Q: What surface does the binder cover? The target is a nucleotidyltransferase domain-containing protein: MVPSEDRYHRLWRSIYNVLTHQGLKISRVAKAGSRAKQQYRPDSDMDIIFAVVGDPSKREFYPKLIKVMNDNFRTEHVYPGDSYNVVHIDFIRGGKFVLVLLTEKEFDNQHGQNIEYRRDNL

The starting minibinder, 70 residues long, is: HKKGGKSKKSEERRREMREFMAFFQAQMARFRRLIRKNPGKKEKAKRYYRYLKYFRKWFNYLAEEFKKLQ

In silico complex, binder last:
Amino acid sequence: MVPSEDRYHRLWRSIYNVLTHQGLKISRVAKAGSRAKQQYRPDSDMDIIFAVVGDPSKREFYPKLIKVMNDNFRTEHVYPGDSYNVVHIDFIRGGKFVLVLLTEKEFDNQHGQNIEYRRDNL
Amino acid sequence: HKKGGKSKKSEERRREMREFMAFFQAQMARFRRLIRKNPGKKEKAKRYYRYLKYFRKWFNYLAEEFKKLQ
């Protein structure tokens, strides 16, 4: 079953909360990729970007990120991407996320049709 | 071990790194088992092999970083 936009929103909120409890300081969140461009199929991945404060090394946090996602959600698979800052999450109840972690500087340098969620929703 | 454990933070970091390496190694073992349990499922095997390859890449990275902490 293809998740609704509301379910995808609730899922990234849950991910945000879990990572925040692990000590990750996330200051900004944006939807990216085909869903941000409104050029997506219902079964397209949800590409979500988190801007992380004061984390100079994604390599050190990356193994924790994979394990935390695997341990805290009902997932079919959680697996690394080719880049240090990308995690793929396949949820058992449907839905595929591509989670991207950026520094705040990297986030500011991202251009295009990303849709940033409002601060009051964080 | 020329660099020795100098602080509680350094010892905690080494312990954390060992835990992550063990977790990634367990994931590699898991996907090897999934490949074996699904003979004739070529599309699943290709997918699991790709995941195995990514976990192996990151295990090797962690192992090299762990050596630097010693």

A: Two binder helices cover a target helix bearing Pro63, Ile66 and Lys67, a strand bearing His77 and Tyr79, and the loop from Pro80 to Tyr84. All structures and binding effects here are computed, not measured.

Q: Is the first step, p.Phe24Leu + p.Leu62Thr, a downgrade?

A: Yes, a predicted downgrade, so the starting design remains the parent, the best so far. Binder Phe24 rests on target Pro63 and Ile66, and Leu62 on Pro63. Smaller replacements may cover this nonpolar patch poorly, but the variant has no reliable placement.

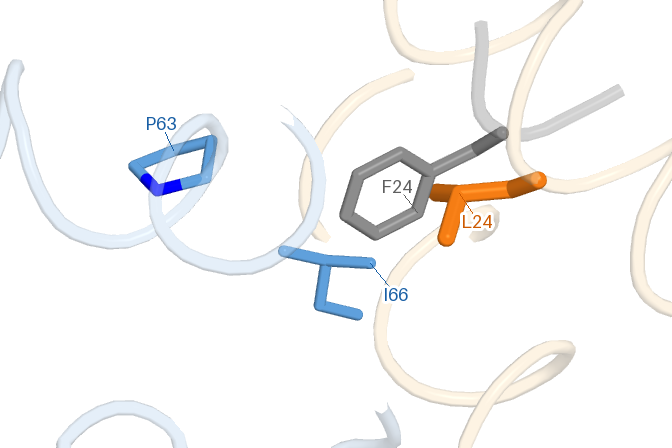
Binder p.Phe24Leu beside target Pro63 and Ile66, with the old side chain gray, the new orange and target residues blue. Throughout, dashed lines are the polar contacts of just the one model drawn; the description keeps to bonds found in a majority of the models.

Q: Is p.Phe24Leu + p.Tyr61Lys bad news for binding?

A: Yes, bad news in the prediction. Phe24 shrinks again, and lysine replaces a ring lying against target Arg59. Like charges might repel there, though the binder's position is too uncertain to tell.

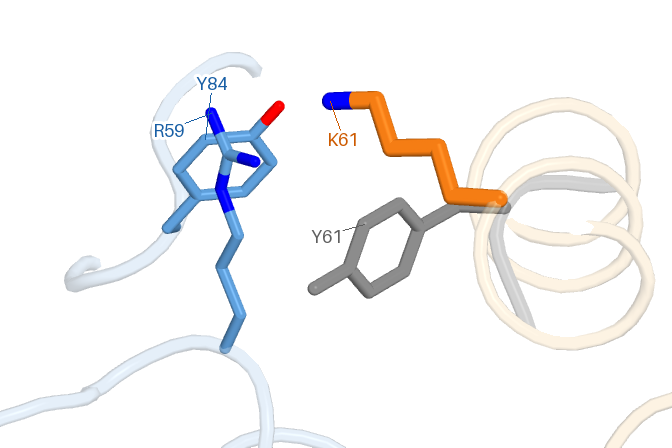
Binder p.Tyr61Lys, overlaid on the parent's pose, near target Arg59 and Tyr84.

Q: What verdict would you give p.Phe31Glu + p.Tyr54Asn?

A: Neutral; predicted binding is about flat, and the parent stays. Binder Glu31 trades packing on target His77 for a hydrogen bond. Asn54 leaves target Asp82 but keeps Pro80 and bonds to its backbone. The polar gains may offset the lost packing.

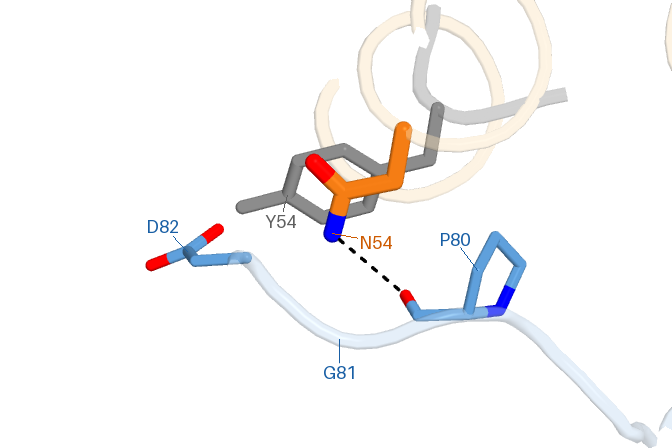
Binder p.Tyr54Asn with target Pro80, Gly81 and Asp82.

Q: How would you describe the impact of p.Lys57Val + p.Leu62Val?

A: Most likely negative, as modelled. Valine cannot make Lys57's side-chain hydrogen bond to the target's Asp82 backbone, and has less reach than Leu62 toward target Pro63. Either could matter; no dependable pose emerges.

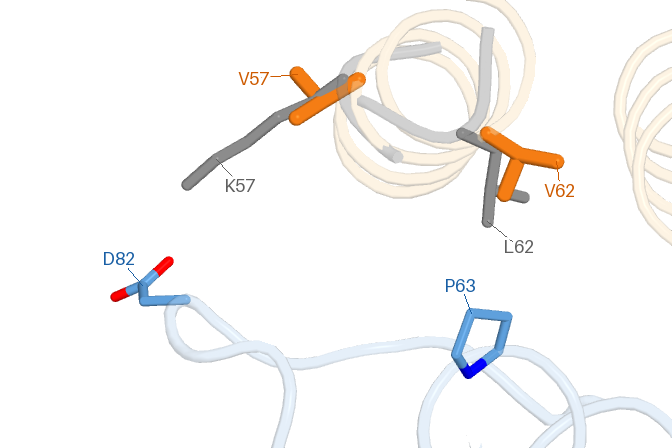
Binder p.Lys57Val + p.Leu62Val with target Pro63 and Asp82.

Q: Does p.Phe31Tyr + p.Lys53Asn make a stronger binder or a weaker one?

A: A far stronger predicted binder, which becomes the parent. Tyr31 keeps its ring against target His77 and adds a hydrogen bond, suiting histidine's flat yet polar side chain. Binder position 53 has no steady target contact before or after, so Tyr31 is the likelier cause, though neither edit is tested alone.

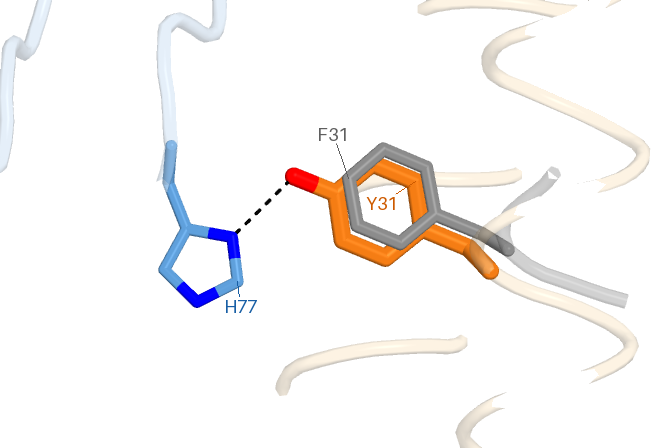
Binder p.Phe31Tyr with target His77.

Q: Should p.Gln27Glu + p.Phe55Tyr count as a downgrade?

A: Yes, a large predicted one, with no trustworthy pose. In the parent, Gln27 only grazes target Asn70, while Phe55 nestles among target Ile66, Tyr79 and Pro80. A hydroxyl may be costly to bury in that largely nonpolar site.

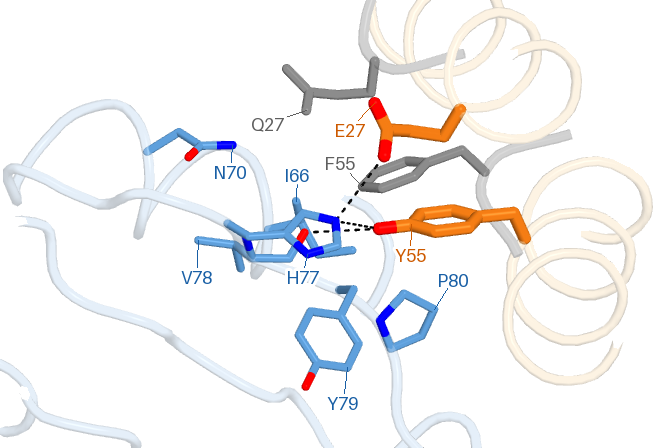
Binder p.Gln27Glu + p.Phe55Tyr with target Ile66, Asn70, Tyr79 and Pro80.

Q: Would p.Phe23Tyr + p.Leu62Val be bad news?

A: Yes, very bad for predicted binding. Tyr23 keeps target Ile66 and Lys67 and hydrogen-bonds to Asn70, but Val62 scarcely reaches target Pro63. Binder Phe20 and Phe24 also lose some packing, and Tyr51 its bond to target Tyr79, suggesting a looser fit overall.

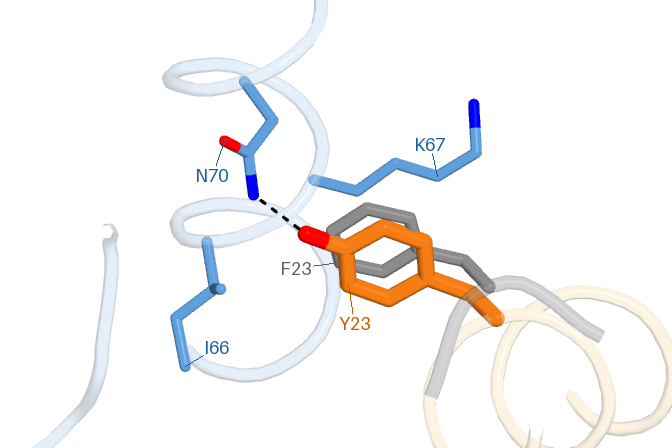
Binder p.Phe23Tyr with target Ile66, Lys67 and Asn70.

Q: What is the verdict on p.Phe20Tyr + p.Phe55His?

A: Unfavourable; computed binding falls sharply. Both edits add polarity to packing residues: Phe20 lies along target Pro63, Lys64 and Lys67, and Phe55 against target Ile66, Tyr79 and Pro80. Shedding water may cost more, but the variant cannot be placed with confidence.

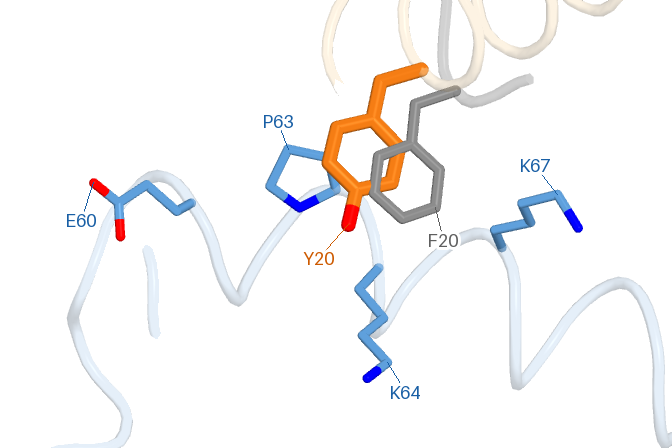
Binder p.Phe20Tyr with target Glu60, Pro63, Lys64 and Lys67.

Q: What impact does p.Glu19Lys + p.Phe20Leu have?

A: Most likely negligible in the prediction, so neither is kept. Leu20 preserves the phenylalanine's contacts, suggesting a ring is unnecessary, and Lys19 just brushes target Lys67. Binder Arg50 gains a salt bridge with target Asp82, perhaps offset by losses such as Arg30's bond to the target's Glu76 backbone.

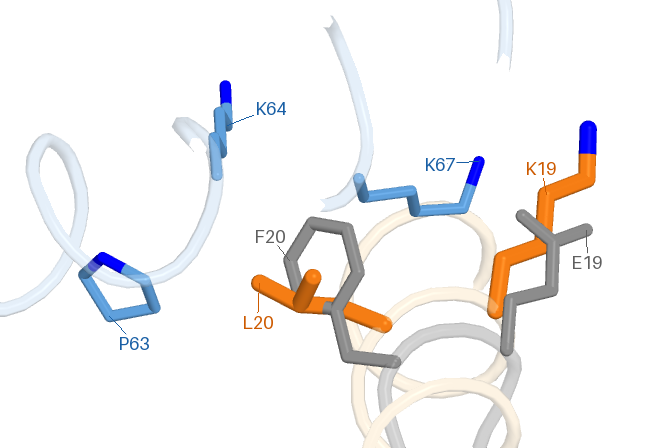
Binder p.Glu19Lys + p.Phe20Leu with target Pro63, Lys64 and Lys67.

Q: Is p.Phe24Met + p.Arg30Glu stronger or weaker than the parent?

A: Far weaker, as modelled. Met24 holds target Pro63 but loses Ile66. Glu30 cannot donate arginine's hydrogen bond to the target's Glu76 backbone and makes no lasting contact. Either loss could contribute.

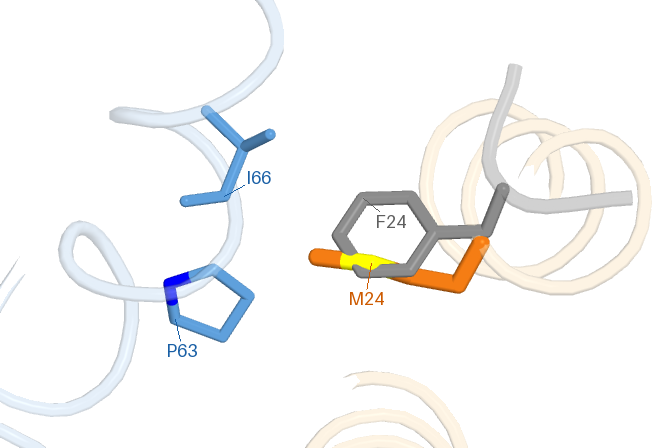
Binder p.Phe24Met with target Pro63 and Ile66.

Q: Is p.Arg13Lys + p.Arg30Val a downgrade?

A: Yes, a steep predicted downgrade, leaving the pose unresolved. Binder Arg13 only skims target Glu60, and lysine keeps its charge. Removing Arg30's bond to the target backbone therefore looks the likelier cause.

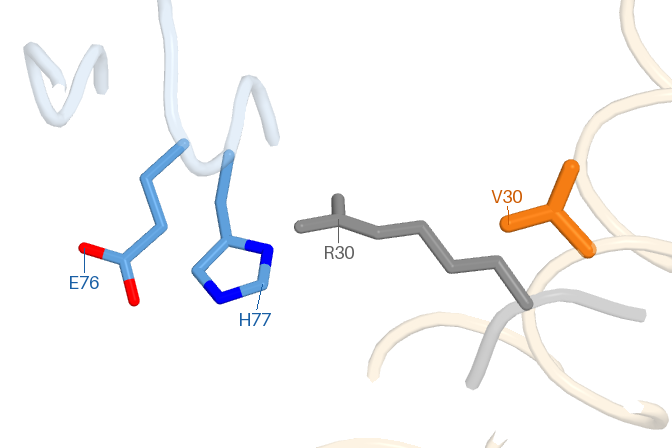
Binder p.Arg30Val with target Glu76 and His77.

Q: Is p.Tyr61Phe + p.Leu62Lys bad news?

A: No, neither good nor bad for predicted binding, so the parent stays. Phe61 exchanges a marginal contact with target Arg59 for packing on Tyr84. Lys62 still covers target Pro63, presumably with its long carbon chain, and adds a salt bridge to Glu60 and a hydrogen bond to Tyr84. Contacts lost by binder Phe20, Phe23 and Tyr51 may cancel those gains.

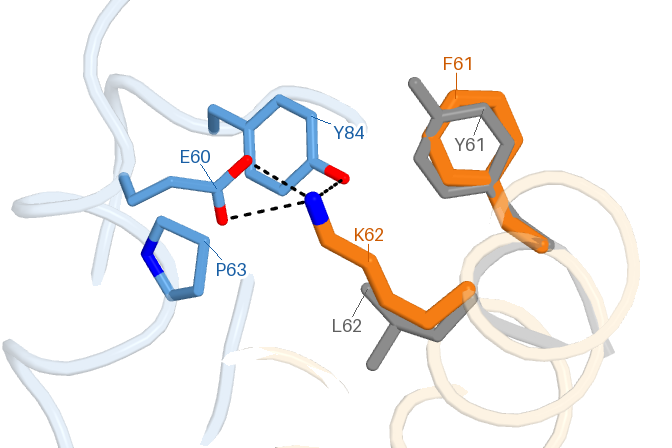
Binder p.Tyr61Phe + p.Leu62Lys with target Glu60, Pro63 and Tyr84, the parent overlaid on the new pose.

Q: What verdict does p.Phe23Asp + p.Phe24Tyr get?

A: Favourable; predicted binding rises, and this becomes the parent. Tyr24 retains target Pro63 and Ile66, whereas Asp23 gives up packing on target Ile66, Lys67 and Asn70. Binder Trp58 gains contact with target Ser83 and a bond to the Gly81 backbone, but other contacts vanish, so the improvement is not clearly explained.

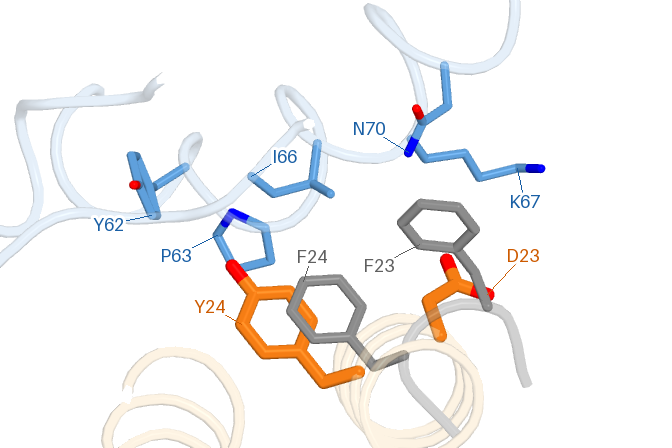
Binder p.Phe23Asp + p.Phe24Tyr with target Pro63, Ile66, Lys67 and Asn70.

Q: How does p.Tyr48Glu + p.Phe55Tyr affect binding?

A: The expected impact is strongly negative. Binder position 48 loses its packing on target His77. Tyr55 bonds to that histidine and keeps target Pro80, but leaves Ile66 and Tyr79. The binder shifts, and its Tyr24 loses target Pro63. Satisfying the hydroxyl may come at the expense of packing.

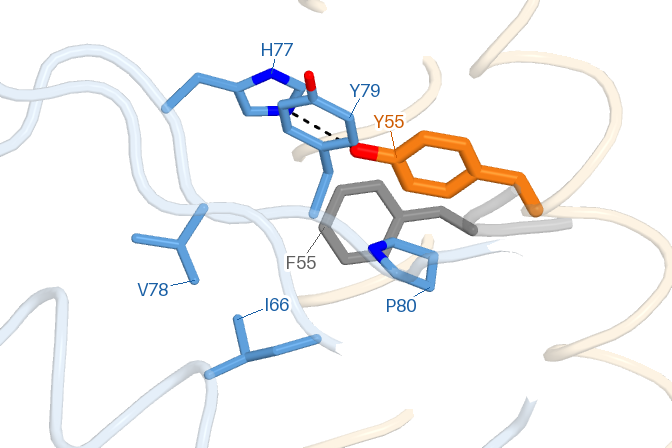
Binder p.Phe55Tyr with target Ile66, His77, Tyr79 and Pro80.

Q: Which describes p.Phe55Tyr + p.Trp58Glu, stronger or weaker?

A: A far weaker predicted binder, with no credible placement. The parent's Trp58 spans target Pro80, Ser83 and Tyr84 and bonds to the Gly81 backbone. Glutamate offers neither that broad ring nor its hydrogen-bond donor, and Tyr55 may again disturb the neighbouring packing.

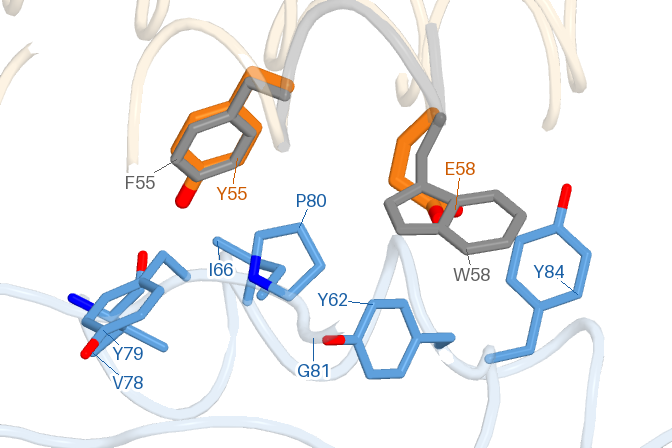
Binder p.Phe55Tyr + p.Trp58Glu, overlaid on the parent's pose, near target Ile66, Pro80, Gly81 and Tyr84.

Q: Should p.Phe20Leu + p.Asp23Phe be considered a downgrade?

A: No, a predicted upgrade, and both edits are kept. Where Asp23 hardly met target Lys67, Phe23 covers Ile66, Lys67 and Asn70. Leu20 adds target Lys67 to Pro63 and Lys64. Binder Tyr24 gains a bond to the target's Pro63 backbone, and Tyr51 regains its bond to target Tyr79. Fuller coverage of the target helix plausibly helps.

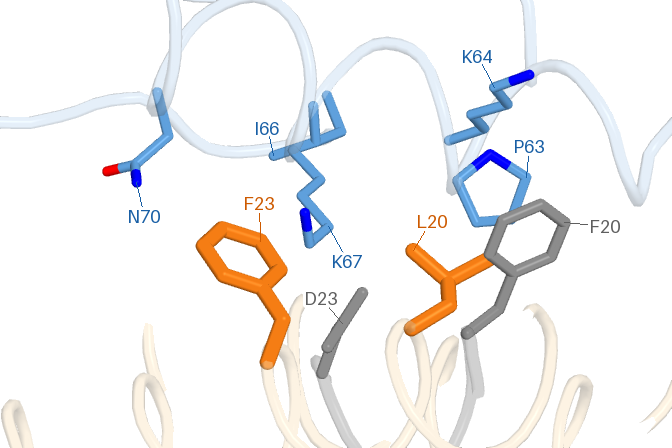
Binder p.Phe20Leu + p.Asp23Phe with target Pro63, Lys64, Ile66, Lys67 and Asn70.

Q: Which design is best overall?

A: That one, predicted to bind far better than the start, with a confidently modelled interface. It carries p.Phe20Leu + p.Phe24Tyr + p.Phe31Tyr + p.Lys53Asn: HKKGGKSKKSEERRREMRELMAFYQAQMARYRRLIRKNPGKKEKAKRYYRYLNYFRKWFNYLAEEFKKLQ

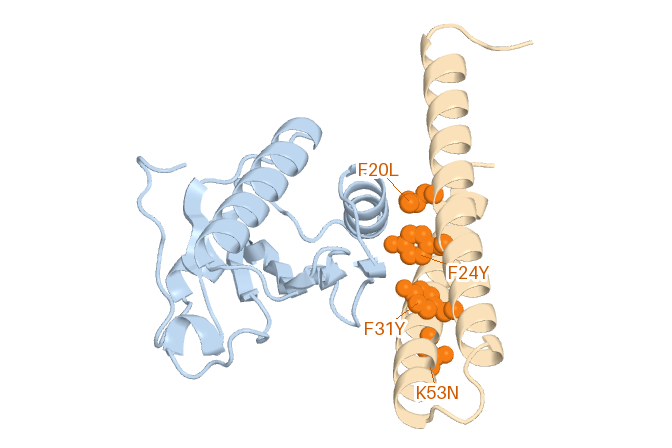
The final complex, with the target pale blue, the binder pale orange and side chains that differ from the start as orange spheres.

Q: What does this target want from a binder?

A: The predictions favour a nonpolar core over target Pro63, Ile66 and Pro80. On the binder, that means leucine or phenylalanine at 20, phenylalanine at 23 and 55, an aromatic ring at 24, tryptophan at 58, and leucine's reach at 62. Around it, they favour hydrogen bonds from binder Arg30, Tyr31, Tyr51 and Lys57 to the target's Glu76 backbone, His77, Tyr79 and Asp82, respectively.

They argue against polar rings at 55, leucine or methionine at 24, valine or threonine at 62, and removing Arg30 or Trp58. Because every step pairs two edits, these preferences at single positions remain inferences.